A nanobody against a DjlA domain protein

The target was a co-chaperone DjlA N-terminal domain-containing protein from Erysipelotrichaceae, possibly a single domain of it, and the binder was a nanobody of 119 residues.

Target sequence: MDDQEKRAYAEAILYAANRETGVSSSEFDYFEDFCRKQQMSGEEMREISAEITEGSRTLSEILCSIQNPESQRRLLYDLACMCDTDAGISETELQFLNEVSQMLKIDERTSKEIIRIAQALTMLERQRDRLISGEE

Starting nanobody sequence: QVQLQESGGGLVQAGGSLRLSCAASGSTFIPDSMGWYRQAPGKLRELVAAIFSSGMPVYADSVKGRFTISRDNAKNTVYLQMNSLKAEDTAVYYCNARRYEGDTRYDYWGQGTQVTVSS

Modelled complex:
């Protein structure tokens, strides 16, 4: 990923997390980890945080900077994982994921498969963790 | 030298509310984030809530919807409103302030304040 794409990817992650009341710690950890792995500075993270809080860039403007097809598909997968809770992906969140998919020009069949796989993997991971911890 | 002073902890019945506050002093900068971590006996310290200088809040999944974080940048003070408290919220709550300089992260910690939720 080049620098422009890295920044746009980080912006998309935080945009999705901030759609509701507050960002969850798991969502923010993902954002921070991504930024750290991409060697983004604290100043860049500060700028992105302010940008998303103020609403100064639209989702379309953010996604327009992500042109690599692999990055586009990976982003949809990551966003689907972030939306998927114990209660599943809500109708509102599914509408958001479909909007992202359309803006990224991912064909409908591929998009549905990516979302379905994200749900299956997160569900299996939760089942694994419950079995290991002894919870039901 | 940054110093963090917590207040507002105590004993409360389940379903009750508490308000924590933490003021940062001795700082010539506005922290990039301020927030609260907690540690229960035998457990690791975990994030409860944080808020960036931009005003963007972050919450642990276990407290989202029950706790509200806010900050006053002019006073370098962070507040945590804790509603619908449960026994599992019992812990020592530590104030945190965080600053990034380049790629280096600096964390500053308070002494902690006990929150005890009785059933």
């Amino acid at each position: 990923m080049d620098d422009q794409e890295k920044r746009a990817y980080a912006e998309a992650i935080l945009y999705a997390a901030n759609r509701e009341t507050g960002v969850s710690s798991s969502e923010f950890d993902y954002f921070e980890d991504f930024c750290r792995k991409q060697q983004m500075s604290g100043e860049e993270m500060r700028e992105i945080s302010a940008e998303i809080t103020e609403g100064s860039r639209t989702l379309s403007e953010i996604l327009c900077s992500i042109q690599n097809p692999e990055s586009q598909r990976r982003l949809l997968y990551d966003l689907a994982c972030m939306c998927d809770t114990d209660a599943g992906i809500s109708e509102t969140e599914l509408q958001f994921l479909n909007e992202v998919s359309q803006m990224l020009k991912i064909d409908e069949r591929t998009s549905k498969e990516i979302i379905r796989i994200a749900q299956a993997l997160t569900m299996l991971e939760r089942q694994r963790d419950r079995l290991i911890s002894g919870e039901e | 030298q940054v110093q963090l002073q917590e207040s507002g902890g105590g004993l409360v019945q389940a379903g009750g509310s508490l308000r924590l506050s933490c003021a940062a002093s001795g700082s010539t900068f506005i922290p990039d984030s301020m927030g609260w971590y907690r540690q229960a006996p035998g457990k690791l310290r975990e994030l409860v809530a944080a808020i960036f200088s931009s005003g963007m809040p972050v919450y642990a999944d276990s407290v989202k919807g029950r706790f509200t974080i806010s900050r006053d940048n002019a006073k370098n003070t962070v507040y945590l409103q804790m509603n619908s408290l449960k026994a599992e919220d019992t812990a020592v709550y530590y104030c945190n302030a965080r600053r990034y300089e380049g790629d280096t992260r600096y964390d500053y910690w308070g002494q902690g304040t006990q929150v005890t939720v009785s059933s």

Residues are numbered sequentially along each chain, without an antibody numbering scheme. In the starting design, the nanobody's CDR2 lay across a largely nonpolar patch formed by target L14, V23 and F28, and its backbone paired with the target's at V23 and S25. CDR3 reached target E32, G42 and M45, while D32 in CDR1 faced target R46. All structures, and all verdicts on whether binding rose, fell or held, came from computation rather than measurement. Each trial was compared with the parent sequence, meaning the best design up to that point.

The first trial, S54G in CDR2, was predicted to be harmful. The serine had hydrogen-bonded to target S49 and T53 and rested against S49 and A50. The glycine variant could not be placed reliably, so its contacts were unknown. Glycine removes the side chain and frees the backbone, and either change might have unsettled the loop.

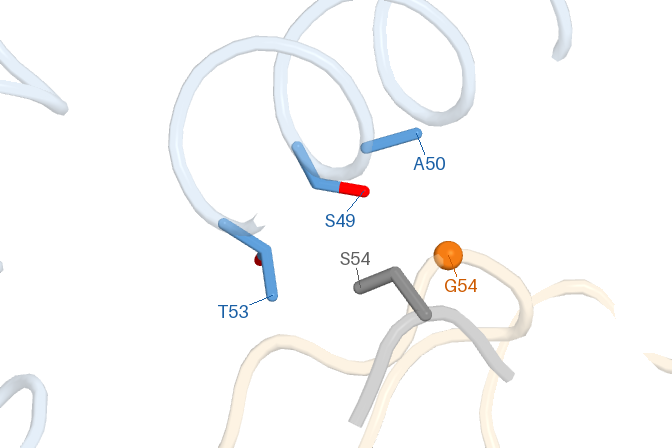
S54G is shown near target S49, A50 and T53, with the old side chain in gray, the new residue in orange and target residues in blue. These views use one predicted model apiece and draw its polar contacts as dashes; only those that persist from model to model count as bonds in the text.

G102E, in CDR3, was predicted to be harmless but brought no gain. Glycine and glutamate both formed a main-chain hydrogen bond with the backbone of target G42. Such a bond needs no particular side chain, which probably explained the tolerance.

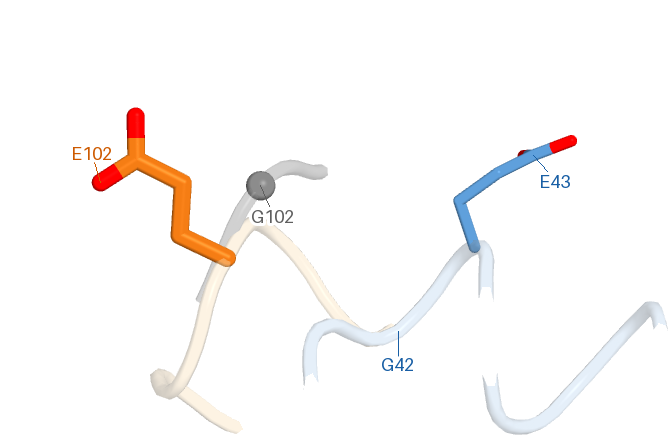
G102E is shown with target G42 and E43.

The next trial combined M56A in CDR2 with R105K in CDR3 and was expected to hurt badly. M56 had lain against target L14 and V23, and R105 had formed a salt bridge with target E32. No trustworthy pose emerged for the variant. Alanine gives up most of methionine's nonpolar surface, while lysine keeps arginine's charge, so the first edit was the likelier cause, though the trial did not separate them.

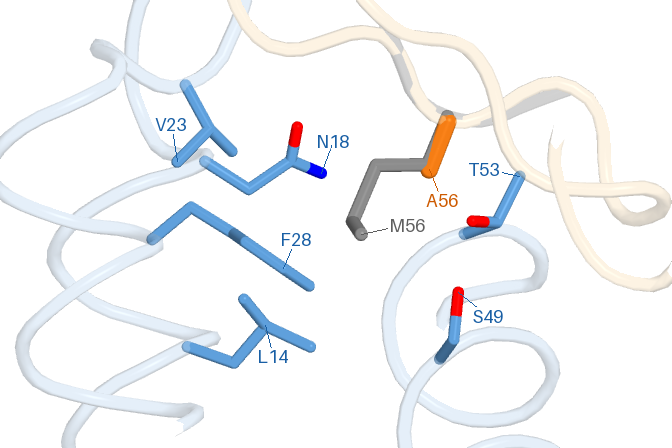
M56A is shown with the variant laid onto the earlier design's pose, among target L14, N18, V23, F28, S49 and T53.

V58K, in CDR2, was predicted to be very harmful. Valine had nestled among target V23, S25 and F28, whereas the lysine variant's position on the target was uncertain. A charged group is costly to remove from water, and this largely nonpolar site probably offered nothing in return.

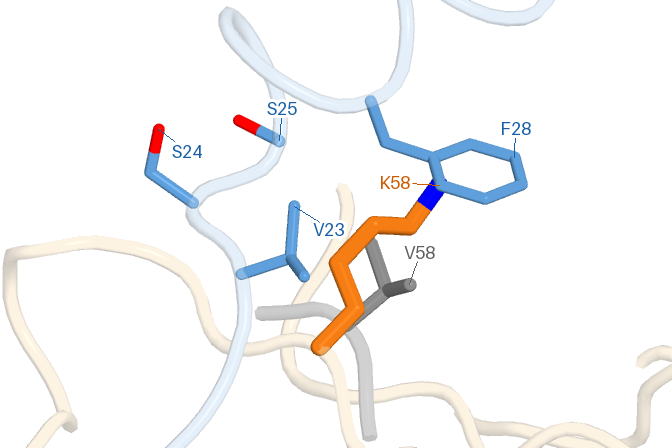
V58K is shown with target V23, S24, S25 and F28.

Introducing M56F was expected to hurt. The methionine's contacts with target L14 and V23 gave way to a complex that could not be modelled with confidence. Phenylalanine is also hydrophobic, so the result suggested that shape mattered: a rigid ring cannot bend into a crevice as methionine can.

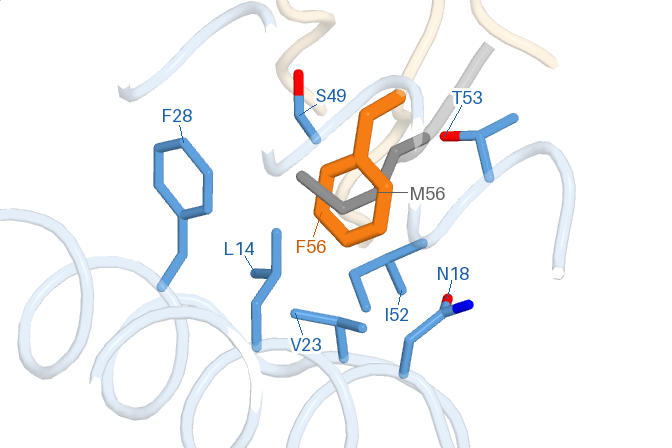
M56F is shown among target L14, N18, V23, F28, S49, I52 and T53.

For T28S, in CDR1, the prediction was a harmless change. Neither threonine nor serine touched the target consistently, so losing a methyl group here apparently made little difference. The parent sequence was retained.

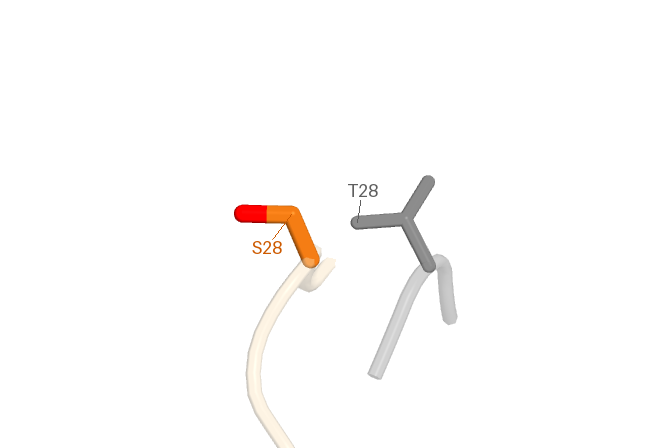
T28S is shown, with no target residue near enough to be drawn.

F52T, in CDR2, was predicted to be very helpful. Phenylalanine had rested against target F28, and the much smaller threonine did so too. Elsewhere, binder Y100 gained a hydrogen bond involving the backbone with target R46, while binder R98 and R105 lost their salt bridges to target E32. The aromatic ring may have crowded the interface, so that removing it let the nanobody settle differently. F52T was carried forward into the new parent sequence.

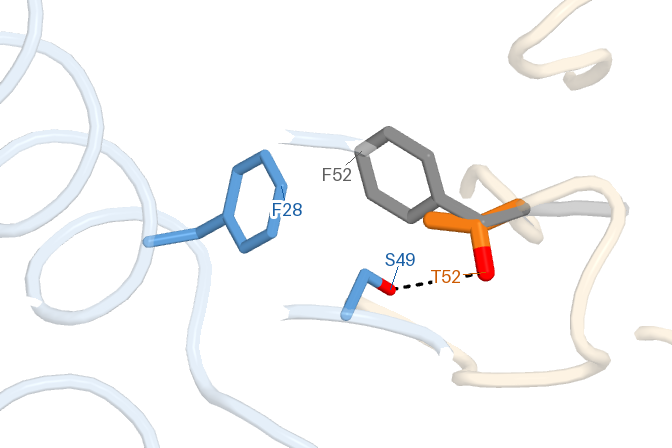
F52T is shown with target F28 and S49.

Together, Y59L in CDR2 and R99K in CDR3 were expected to hurt. Leucine kept the main-chain hydrogen bonds to target V23 and S25 but lacked tyrosine's contact with G22. R99 had stood near the similarly charged target R46, whereas lysine made no lasting contact. The backbone bond between binder Y100 and target R46 also disappeared. Any relief from repulsion seemed too small to offset these losses, and neither edit could be blamed alone.

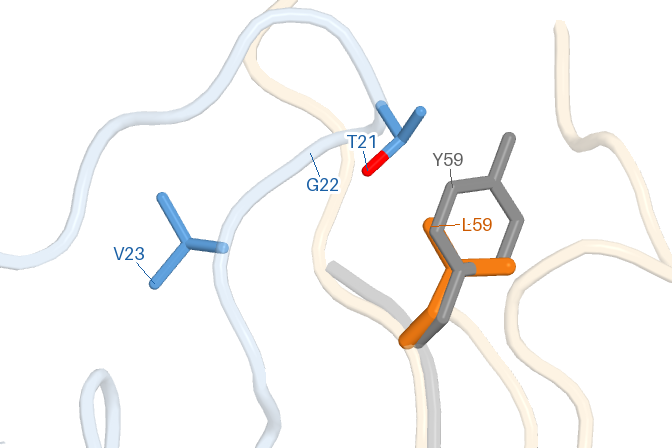
Y59L is shown with target T21, G22 and V23.

Y100F, in CDR3, was predicted to be harmful. Tyrosine had hydrogen-bonded to target E32, lain against G42 and M45, and made the backbone bond with R46. Phenylalanine merely grazed R46. The hydrogen bonds from binder S54 to target T53 and from binder G102 to target G42 went too, as did the close approach of binder R99 to R46. Since only a hydroxyl had been removed, its bond to E32 probably anchored the ring and the surrounding loop.

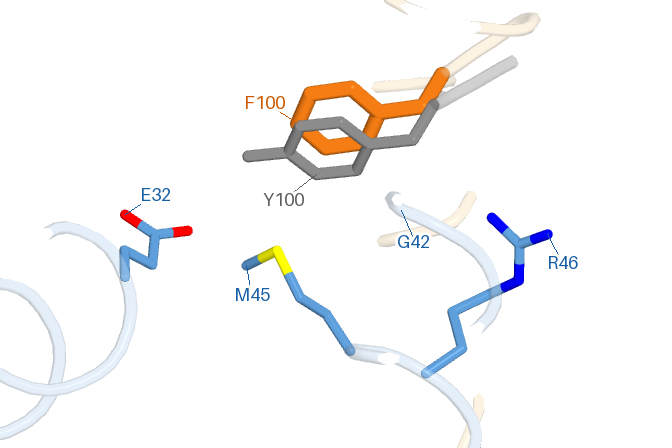
Y100F is shown with target E32, G42, M45 and R46.

The CDR1 edit S33T was expected to help. Neither residue made a persistent contact with the target in this comparison, and binder Y100 lost its backbone bond with target R46, so the contacts did not explain the gain. The branched threonine may have steadied the loop. S33T joined F52T in the parent sequence.

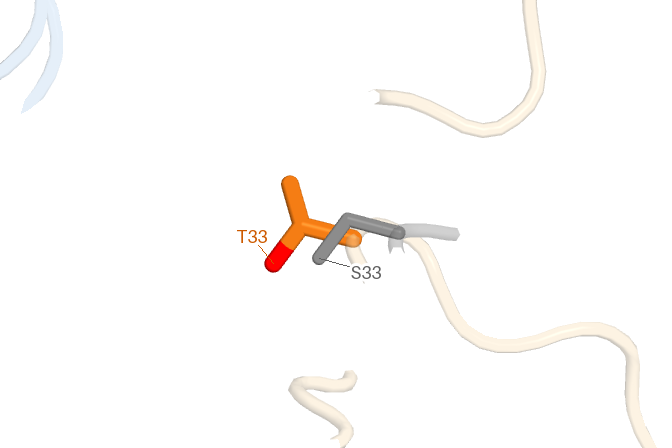
S33T is shown, with no target residue within drawing range.

S54A was predicted to be harmless, and the parent sequence stayed as it was. Alanine lost serine's hydrogen bonds to target S49 and T53 but still touched A50. Set beside the earlier glycine result, this suggested that a small side chain, supplying some contact and restraining the backbone, mattered more than the hydroxyl.

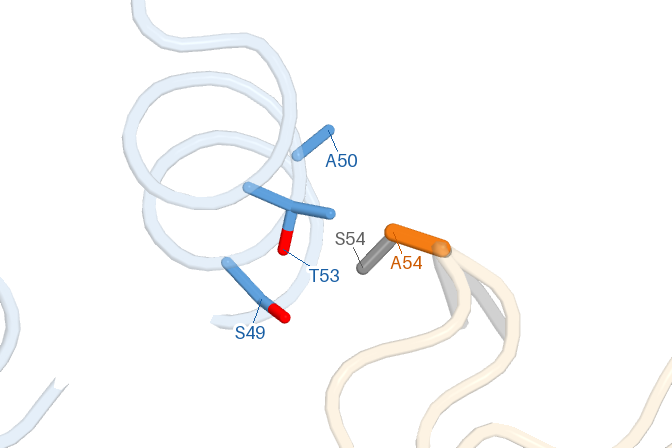
S54A is shown with target S49, A50 and T53.

Reversing a CDR3 charge with R105D was expected to hurt. In this parent sequence R105 lay near the positive target R36, and aspartate turned that repulsion into a salt bridge. However, binder R98 now came close to R36, and binder G102 lost its main-chain bond to target G42. Binder K64 shifted from target T21 to G22, which binder Y59 also touched. The rearrangement seemingly cost more than the new ion pair returned.

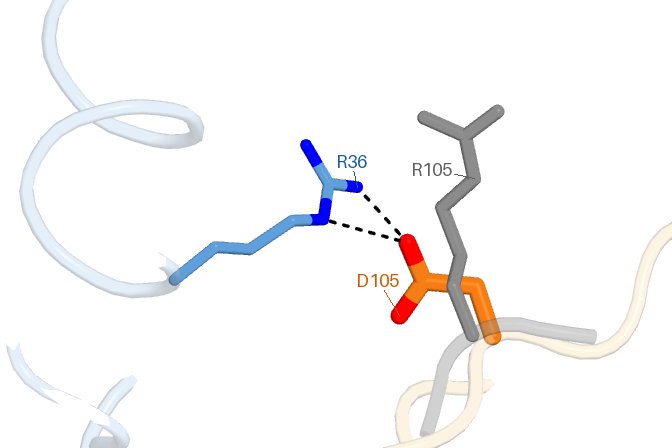
R105D is shown with target R36.

P57A, in CDR2, was predicted to be severely harmful. Alanine preserved proline's main-chain hydrogen bond with target V23, but other parts of the loop let go. Binder T52 lost a hydrogen bond it had by then formed with target S49, and binder S54 lost its bonds to S49 and T53. Because S54A had been tolerated, the serine's bonds alone were an unlikely explanation. More probably, the proline ring held the whole loop in shape.

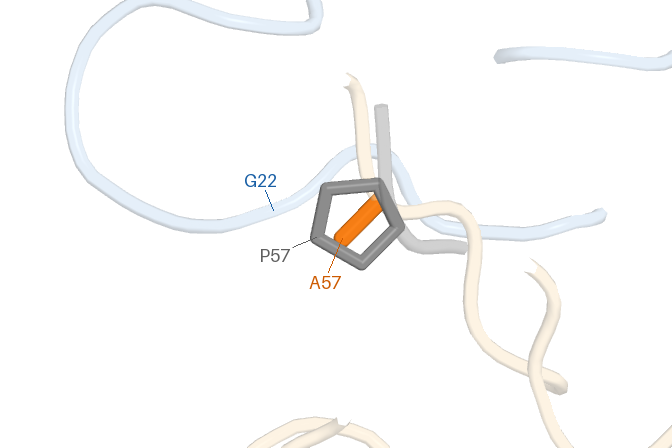
P57A is shown with target G22.

The pairing of V58Y with Y100W was predicted to be harmful. Tyrosine at 58 met the same target residues as valine, namely V23, S25 and F28. Tryptophan at 100 lay against target E32, G42 and M45 without the hydrogen bond to E32. Binder P57 lost its backbone bond to target V23, and binder K64 left target T21. Extra bulk at 58, the missing hydroxyl at 100, or both could have been responsible.

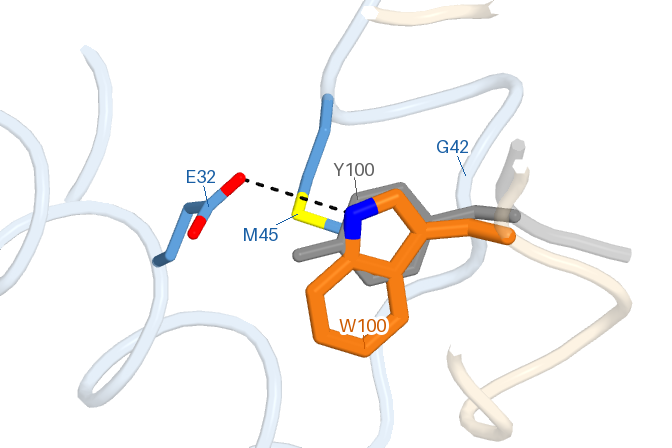
Y100W is shown with target E32, G42 and M45.

D32S, in CDR1, was expected to hurt a great deal. Aspartate had leaned against target R46 and formed a salt bridge with it, and the serine variant yielded no dependable pose. A neutral serine cannot balance arginine's charge, which may have mattered all the more with the positive binder R99 nearby.

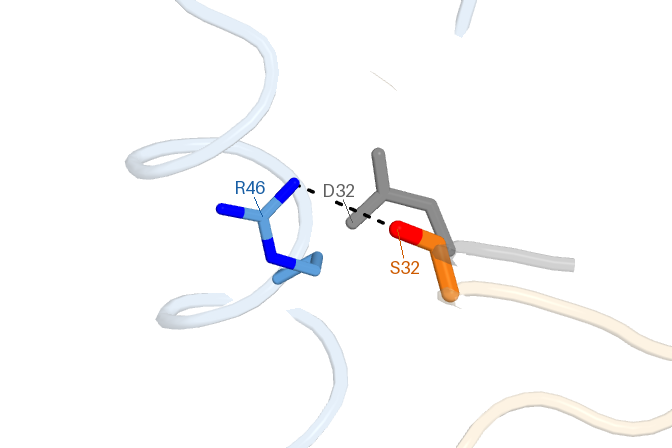
D32S is shown with target R46.

With M56R, the prediction was a strongly harmful change. Methionine in this parent sequence touched target L14, V23 and I52, while the arginine variant's placement remained in doubt. Arginine is long and flexible, but its charged tip suits such aliphatic neighbours poorly. Taken with the alanine and phenylalanine variants, this pointed to a site needing reach, flexibility and nonpolar character together.

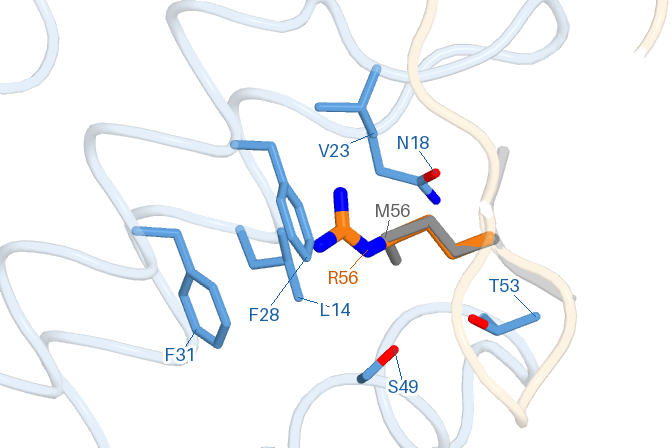
M56R is shown with the variant laid onto the earlier design's pose, among target L14, N18, V23, F28, F31, S49 and T53.

D103T and R105D, made together in CDR3, were expected to help. D103 had only brushed target Q39 and M40, whereas threonine formed a backbone hydrogen bond with target R36. At 105, a salt bridge again replaced repulsion with R36. Binder S54 and M56 gained contact with target T53, and binder Y100 with target E32, although binder D32 no longer leaned against target R46. R105D alone had been unfavorable in the same parent sequence, so D103T evidently tipped the balance, perhaps by letting the loop accommodate the new salt bridge. D103T was never tried alone. Both edits were kept.

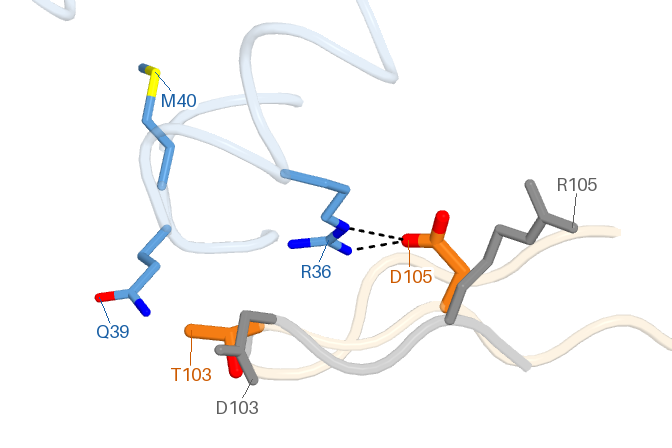
D103T and R105D are shown with target R36, Q39 and M40.

This variant was the best overall. It carried S33T, F52T, D103T and R105D, was predicted to bind far better than the starting design, and had a confidently modelled interface. In that model, binder T33 touched target F28, binder D32 kept its salt bridge with target R46, and binder R98 again paired with target E32.

Final nanobody sequence: QVQLQESGGGLVQAGGSLRLSCAASGSTFIPDTMGWYRQAPGKLRELVAAITSSGMPVYADSVKGRFTISRDNAKNTVYLQMNSLKAEDTAVYYCNARRYEGTTDYDYWGQGTQVTVSS

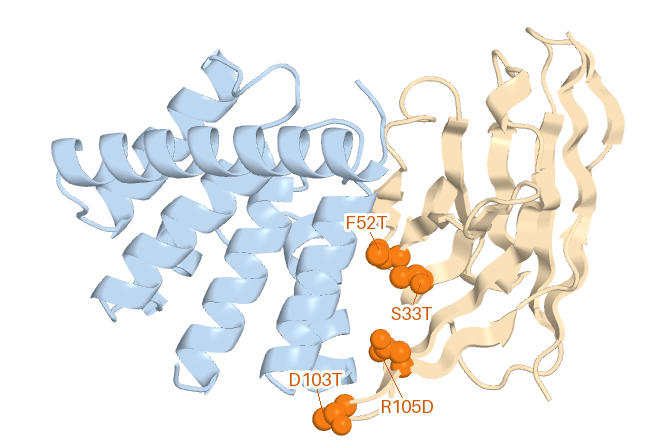
The whole final complex is shown with the target in pale blue, the binder in pale orange and the side chains that differ from the start as orange spheres.

Against this target, the predictions favored a closely fitted CDR2: methionine at 56 for the patch at target L14, V23 and I52, a compact valine at 58, threonine at 52 beside target F28, serine or alanine at 54, and proline at 57, alongside backbone pairing with target V23 and S25. Around that core, they favored aspartate at 32 for target R46, threonine at 33, and tyrosine at 100 for target E32. Target R36 was best met by aspartate at 105 in combination with threonine at 103. Positions 28 and 102 tolerated the substitutions tried. The predictions argued against positive charges at 56 and 58, phenylalanine at 52, 56 or 100, the loss of the acid at 32, and loosening CDR2 at 54 or 57.